# A nanobody against a Novosphingobium ABM domain-containing protein

Target, the ABM domain-containing protein: MAIGGLVRLVPKPGAEAELLERVRDIVEDVRGEPGNVVAYVLRDDANPDDVLMFELFADDAAIAAHRAAPHSHEKGPKIAALLAKPMESQFVETRESLG

Starting nanobody, numbered sequentially along the chain: EVQLQASGGGLVQAGGSLRLSCAASGRTSRILVMAWFRQAPGKEREFVTAIDWSWGVTSYTDSVKGRFTISRDNAKNTVYLEMNSLKPEDTAVYYCATLLSNDDRDLYGEGAYDYWGQGTQVTVSS

The two are predicted to dock like this:
């Protein structure tokens, strides 16, 4: 069972392009984590300036390593500074087996 | 399935300092936000401060800005509240709380939080 999150990032007015750019950058780092299964940056057709992230990790230890990763605390606060409101997050878990 | 244990309260003189701790156990991988609330006698529980677990971003109610500092130790699944320049109006039971899902909830409202610790009493004498 893989475990992950759905994240919505709502940019401040004028920060839309910079938000997307910074999110693409940090997600590239996330894909490099040994415990990452997938990571995507997504567009919400109904709210196209919002940036969505979908990430899956192999297990709870992979999530702990993800949170401890240098890119999380080095890049995350810079992304947070571009948001109109706190990021929205929801943990999800696969119903099917992977691989 | 997260359990929270708050500690570190006590009696101090106005102008003094205290450090509170809140240790989390159980399914701690699901923590998104940890917060401190306080409740003075005869008043509603009010938001004091919060820190997000992913990026370490902090927020504070205006009355404590510059005096209180929230921090975290991810290895111990613990948050700390360093309270400086304490005033009699800071007297309250302080509660820690955790949030496991943030789908546009009011983070300043106690209703947003899923699990709560037992309170720790802080008393500031003049």
């Amino acid at each position: 069972m893989a475990i992950g999150g759905l994240v919505r990032l709502v940019p401040k007015p004028g920060a839309e392009a910079e938000l997307l750019e910074r999110v693409r950058d940090i997600v590239e780092d996330v894909r490099g984590e040994p415990g990452n299964v997938v990571a995507y940056v997504l567009r919400d057709d109904a709210n196209p300036d919002d940036v969505l992230m979908f990430e899956l990790f192999a297990d709870d230890a992979a999530i702990a390593a993800h949170r401890a990763a240098p890119h999380s605390h080095e890049k995350g606060p810079k992304i947070a500074a571009l948001l109109a409101k706190p990021m929205e997050s929801q943990f999800v878990e696969t119903r099917e087996s992977l691989g | 399935e997260v359990q929270l244990q708050a500690s570190g309260g006590g009696l101090v003189q106005a102008g003094g300092s205290l450090r509170l701790s809140c240790a989390a156990s159980g399914r701690t991988s699901r923590i998104l936000v940890m917060a401190w609330f306080r409740q003075a006698p005869g008043k509603e529980r009010e938001f004091v401060t919060a820190i997000d677990w992913s990026w370490g971003v902090t927020s504070y109610t205006d009355s404590v800005k510059g005096r209180f500092t929230i921090s975290r130790d991810n290895a111990k699944n613990t948050v700390y509240l360093e309270m400086n320049s304490l005033k009699p109006e800071d007297t309250a039971v302080y509660y820690c709380a955790t949030l496991l899902s943030n789908d546009d909830r009011d983070l300043y409202g106690e209703g947003a939080y899923d699990y709560w610790g037992q309170g720790t009493q802080v008393t500031v004498s003049s």

All structures and binding outcomes here are predicted by computer rather than measured.

## Round 1: L32I

For binding to the target, L32I is predicted to be beneficial. In CDR1, leucine lies against the target's strand residues S89 and F91, while isoleucine keeps only F91. The contacts do not explain the gain, though branching nearer the backbone may steady the loop. L32I enters the working design.

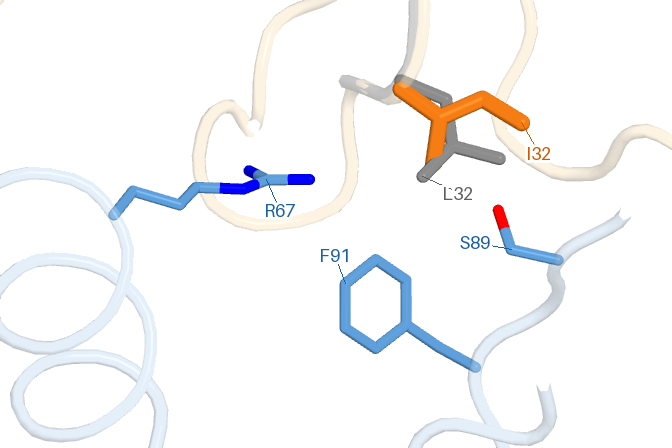
L32I near target R67, S89 and F91, with the old side chain gray, the new one orange and target residues blue. Dashes in these pictures mark polar contacts in a single prediction; the text follows the consensus of the predictions, so the two can differ.

## Round 2: T28S/D104N

With T28S/D104N, predicted binding stays put. CDR1 position 28 gives up a glancing contact with target R67. In CDR3, asparagine replaces a salt bridge to target K85 with a hydrogen bond and removes a negative charge near target E88, changes that may offset each other. Neither mutation is kept.

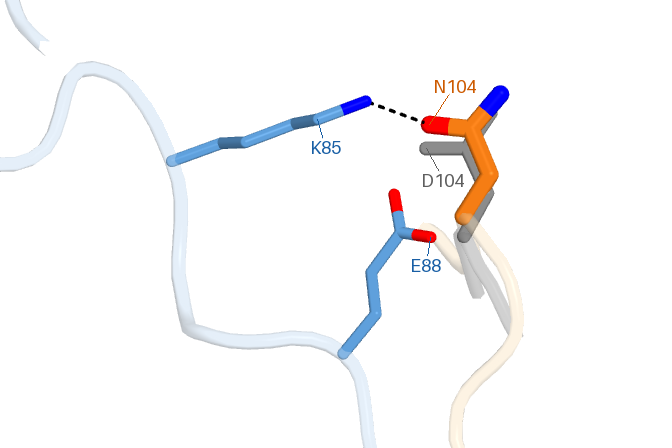
D104N with target K85 and E88.

## Round 3: S29R

S29R renders the binder less potent in the model. The CDR1 serine hydrogen-bonds to target D60 and, through a backbone link, to target R67. Arginine trades these for salt bridges to target D60 and E93, but binder R30 loses D60 and binder R27 loses E93. The newcomer seems to compete with its neighbors, and serine stays.

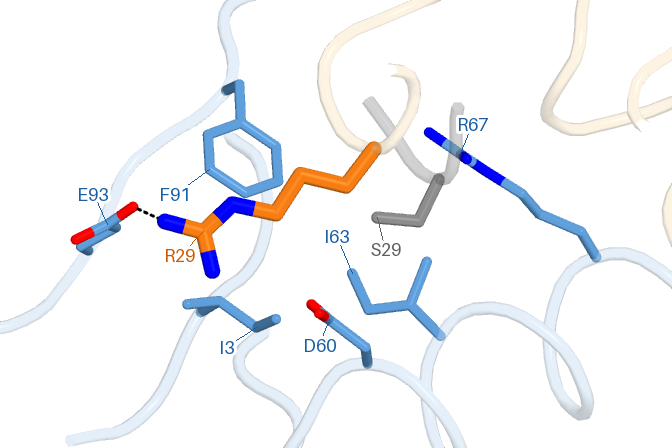
S29R with target D60, R67, F91 and E93.

## Round 4: N102S

The predicted effect of N102S on binding is neutral. This CDR3 residue loses a hydrogen bond to the backbone of target M87 and gains one to that of target S89. Its main-chain pairing with S89 survives, which may be why either side chain serves. N102 is retained.

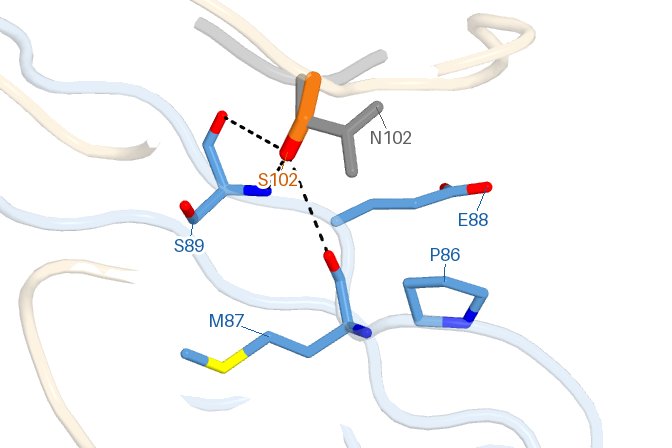
N102S with target M87, E88 and S89.

## Round 5: S29W

If S29W is applied, binding is expected to go down. Tryptophan reaches target I3 and F91 but forfeits the hydrogen bond to target D60, while binder R30 loses its hold on I3 and D60. As in round 3, a large side chain appears to displace R30. The mutation is dropped.

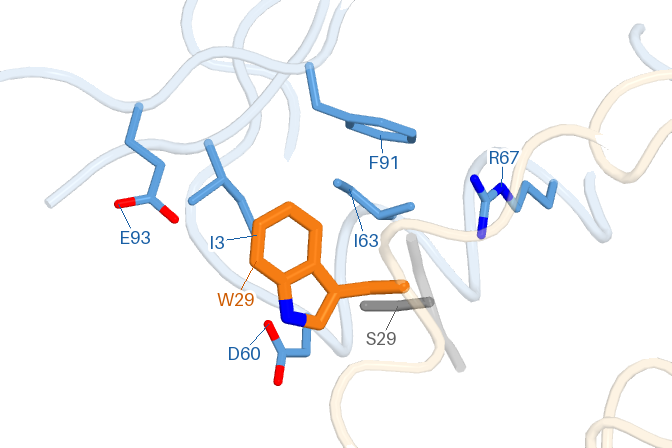
S29W with target I3, D60, R67 and F91.

## Round 6: D104P

For predicted binding, D104P is detrimental. Proline rests against target E88 but cannot form the salt bridge to target K85. Since the asparagine variant tolerated losing that bridge, proline's constrained backbone is the likelier cause. D104 stays.

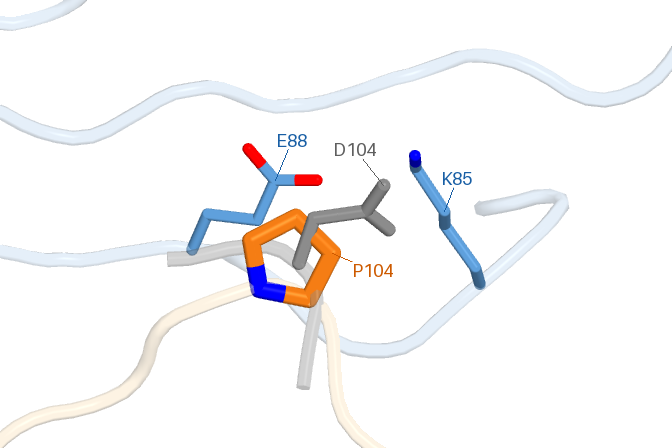
D104P with target K85 and E88.

## Round 7: W53L/S54T

With W53L/S54T, predicted binding goes up. In CDR2, leucine only grazes target R67, where tryptophan had packed, and threonine, like serine, touches the target lightly. Elsewhere, binder I32 gains target S89 and Q90, and binder W55 exchanges target A80 for target M53. The loops may be seating better, but neither mutation can be credited alone. Both join the working design.

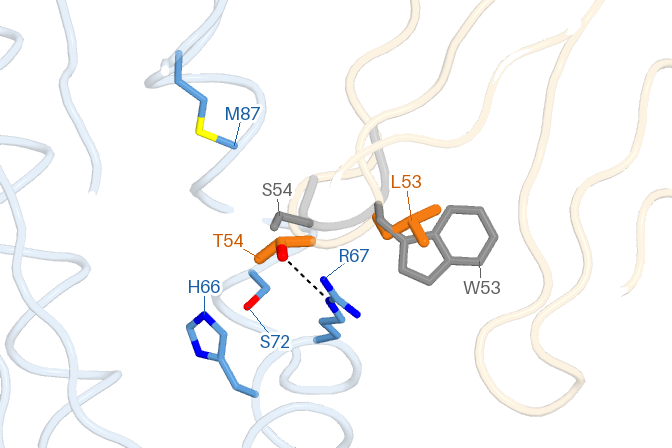
W53L/S54T with target H66, R67, S72 and M87.

## Round 8: R105K

R105K leaves the binder neither more nor less potent in the model. This CDR3 position has no lasting contact with the target as either residue, and the charge is conserved. R105 remains.

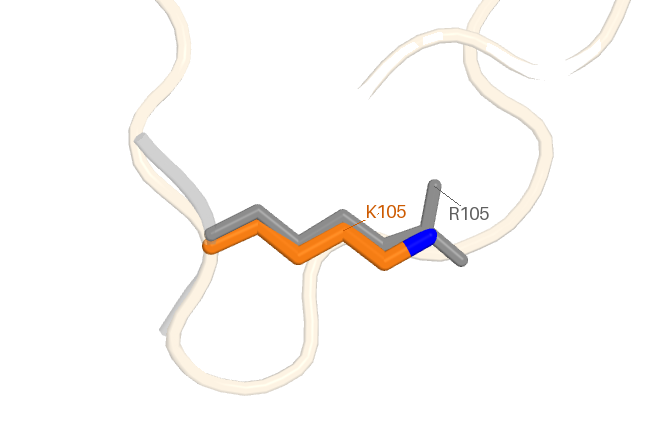
R105K, with no target residue close enough to draw.

## Round 9: R30N/I32A

The predicted effect of R30N/I32A is negative. In CDR1, R30 forms salt bridges with target D60 and E93 and packs against target I3 and F91; asparagine keeps only F91. Alanine scarcely reaches the target strand that I32 covered. Either loss could be responsible, and the pair is discarded.

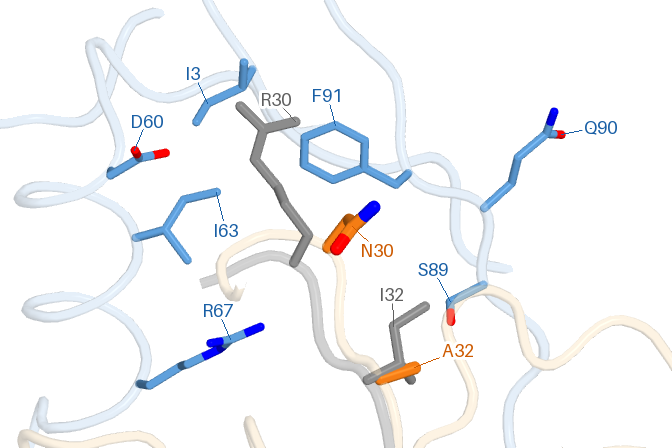
R30N/I32A with target I3, D60, S89, Q90 and F91.

## Round 10: D104G

If D104G is applied, binding is expected to stay flat. Glycine removes both the attraction to target K85 and the repulsion from target E88, again suggesting that this aspartate contributes little on balance. The working design is unchanged.

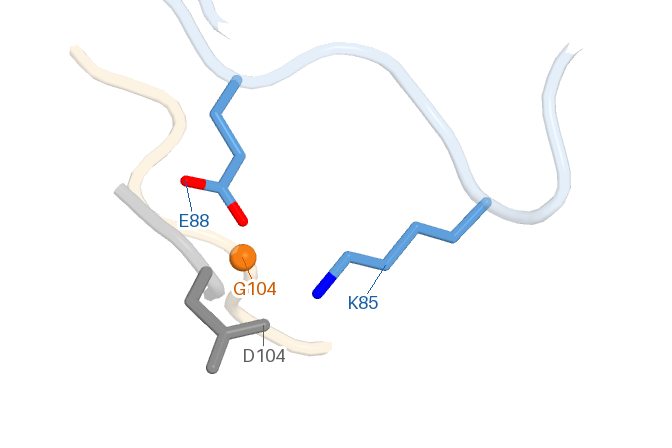
D104G with target K85 and E88.

## Round 11: S29D/L53E

For binding, S29D/L53E is predicted to be strongly detrimental. Aspartate loses the serine's hydrogen bonds to target D60 and R67 and places a negative charge beside D60. Glutamate at binder position 53 only brushes target R67, as leucine did. Repulsion at position 29 is the plausible cause, though the pair does not isolate it. Both are rejected.

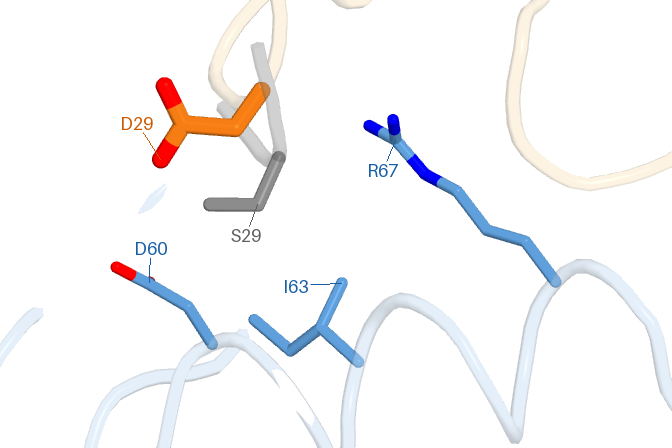
S29D with target D60, I63 and R67.

## Round 12: D104P

With D104P, now on the design carrying W53L/S54T, predicted binding goes down. Proline touches target P86 and E88, but the bridge to target K85 disappears and binder I32 loses target Q90. Because glycine is tolerated here, backbone restriction again seems the better explanation. D104 is kept.

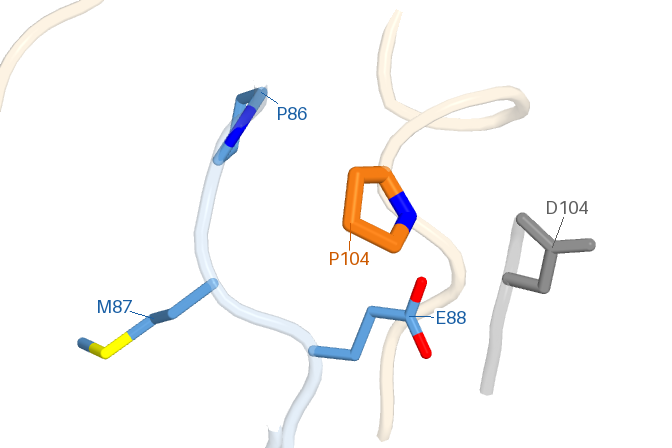
D104P with target P86, M87 and E88, the old binder laid onto the new pose.

## Round 13: V57I

V57I renders the binder less potent in the model. Both residues sit in CDR2 against the target's helical P77 and A80, so the contacts offer no explanation. The extra carbon may fit poorly, and valine stays.

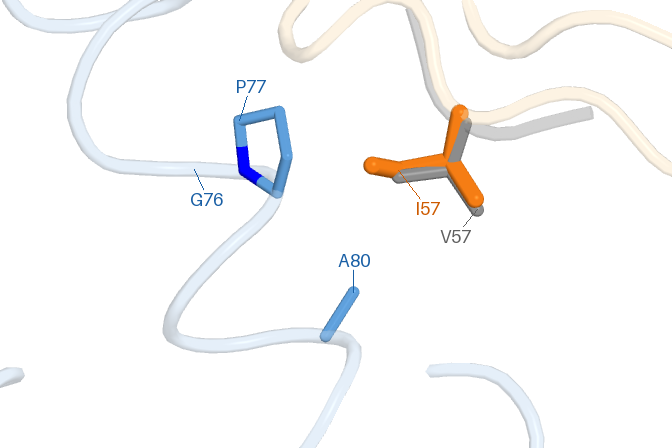
V57I with target G76, P77 and A80.

## Round 14: R30G/I32L

The predicted effect of R30G/I32L is negative. Glycine gives up the salt bridges to target D60 and E93 and most of the arginine's packing. Leucine keeps target S89 but loses Q90 and F91. New contacts elsewhere, including binder R72 to the backbone of target R67, apparently do not compensate. Neither mutation is carried forward.

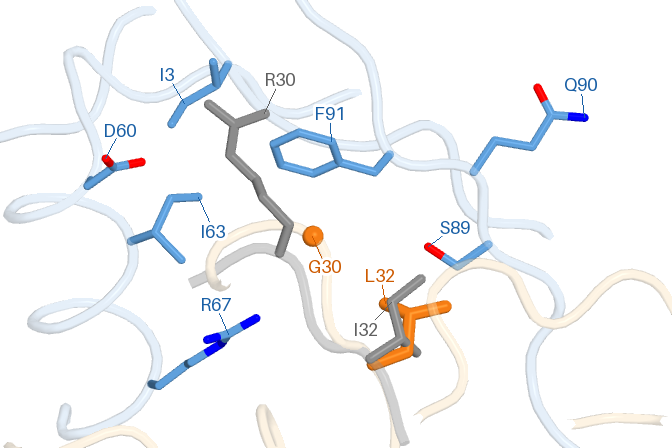
R30G/I32L with target D60, R67, S89, Q90 and F91.

## Round 15: D103G

If D103G is applied, binding is expected to stay flat. In CDR3, the aspartate sits close to the like charge of target E88. Glycine removes that repulsion but makes only faint contact, so relieving the charge seems insufficient by itself. It is not adopted.

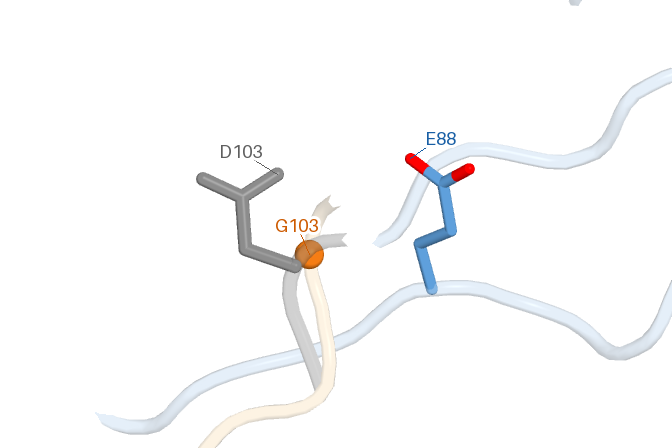
D103G with target E88.

## Round 16: W55V

For binding, W55V is predicted to be strongly detrimental. The CDR2 tryptophan nestles among target L9, M53, S72, G76, I79 and M87, a largely nonpolar pocket. With valine, the model cannot place the binder with confidence, suggesting that the large ring anchors the complex. W55 stays.

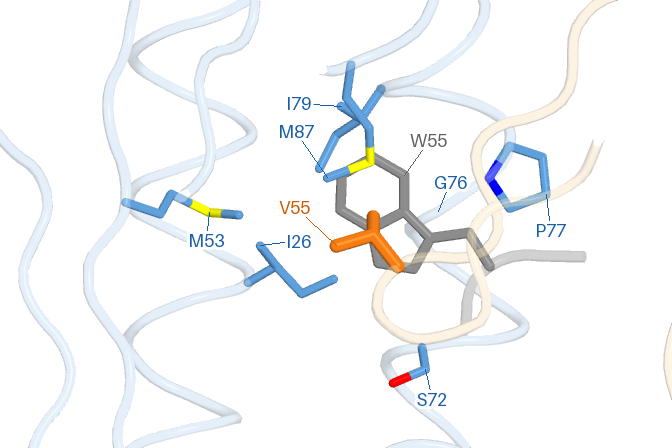
W55V with target M53, S72, G76, I79 and M87.

## Round 17: D103M

With D103M, predicted binding goes up. Methionine removes the charge near target E88 and lies across the target's strand residues L6, V7, E88, S89 and Q90. Binder S101 gains a hydrogen bond to target Q90, although binder D104 loses its bridge to target K85. Since glycine was neutral here, the added packing probably accounts for the gain. D103M enters the working design.

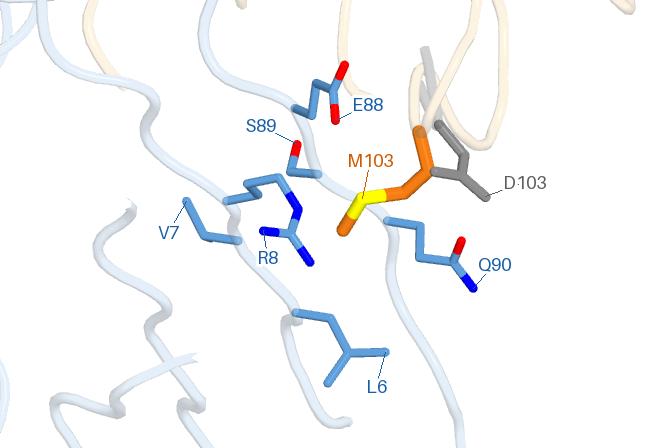
D103M with target L6, V7, E88, S89 and Q90.

## Round 18: R30M

R30M renders the binder less potent in the model. Methionine keeps target F91 but loses I3 and the salt bridges to D60 and E93. This single mutation suggests that a long nonpolar chain cannot replace the charged one, consistent with rounds 9 and 14. R30 is retained.

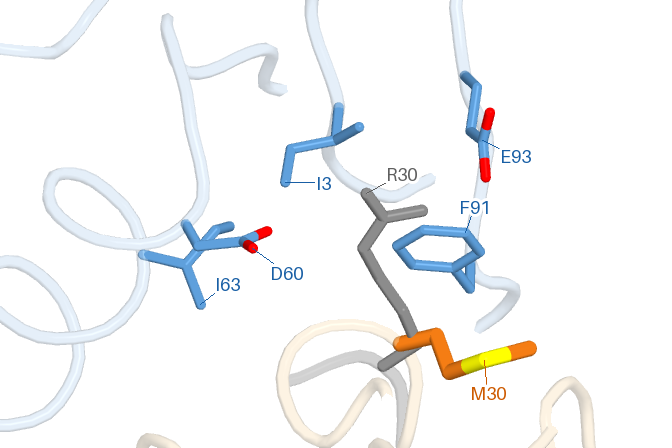
R30M with target I3, D60, F91 and E93.

## The final design

The best design carries L32I/W53L/S54T/D103M. It is predicted to bind far better than the starting nanobody, with a confidently modelled interface.

Final sequence: EVQLQASGGGLVQAGGSLRLSCAASGRTSRIIVMAWFRQAPGKEREFVTAIDLTWGVTSYTDSVKGRFTISRDNAKNTVYLEMNSLKPEDTAVYYCATLLSNMDRDLYGEGAYDYWGQGTQVTVSS

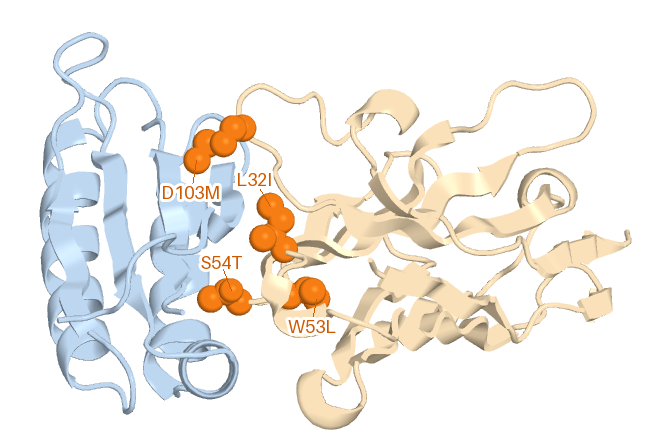
The final complex, with the target pale blue, the binder pale orange and side chains that differ from the start as orange spheres.

## What this target wants from a binder

In CDR2, the predictions favor a large aromatic anchor, W55, in the pocket lined by target L9, M53, I79 and M87. They prefer valine to isoleucine at binder position 57, and favor L53 and T54 as a pair.

In CDR1, they favor a small hydrogen-bonding serine at 29 beside target D60, and an arginine at 30 that pairs with target D60 and E93 while packing on I3 and F91. Isoleucine at 32 suits the neighboring target strand.

In CDR3, they favor a long nonpolar side chain, methionine, at 103 against the target's strands, next to the main-chain pairing of binder residue 102 with target S89. Binder positions 102, 104 and 105 tolerate some substitution.

The predictions argue against shrinking the binder's W55, replacing R30, putting bulk or probably negative charge at 29, and placing proline at 104.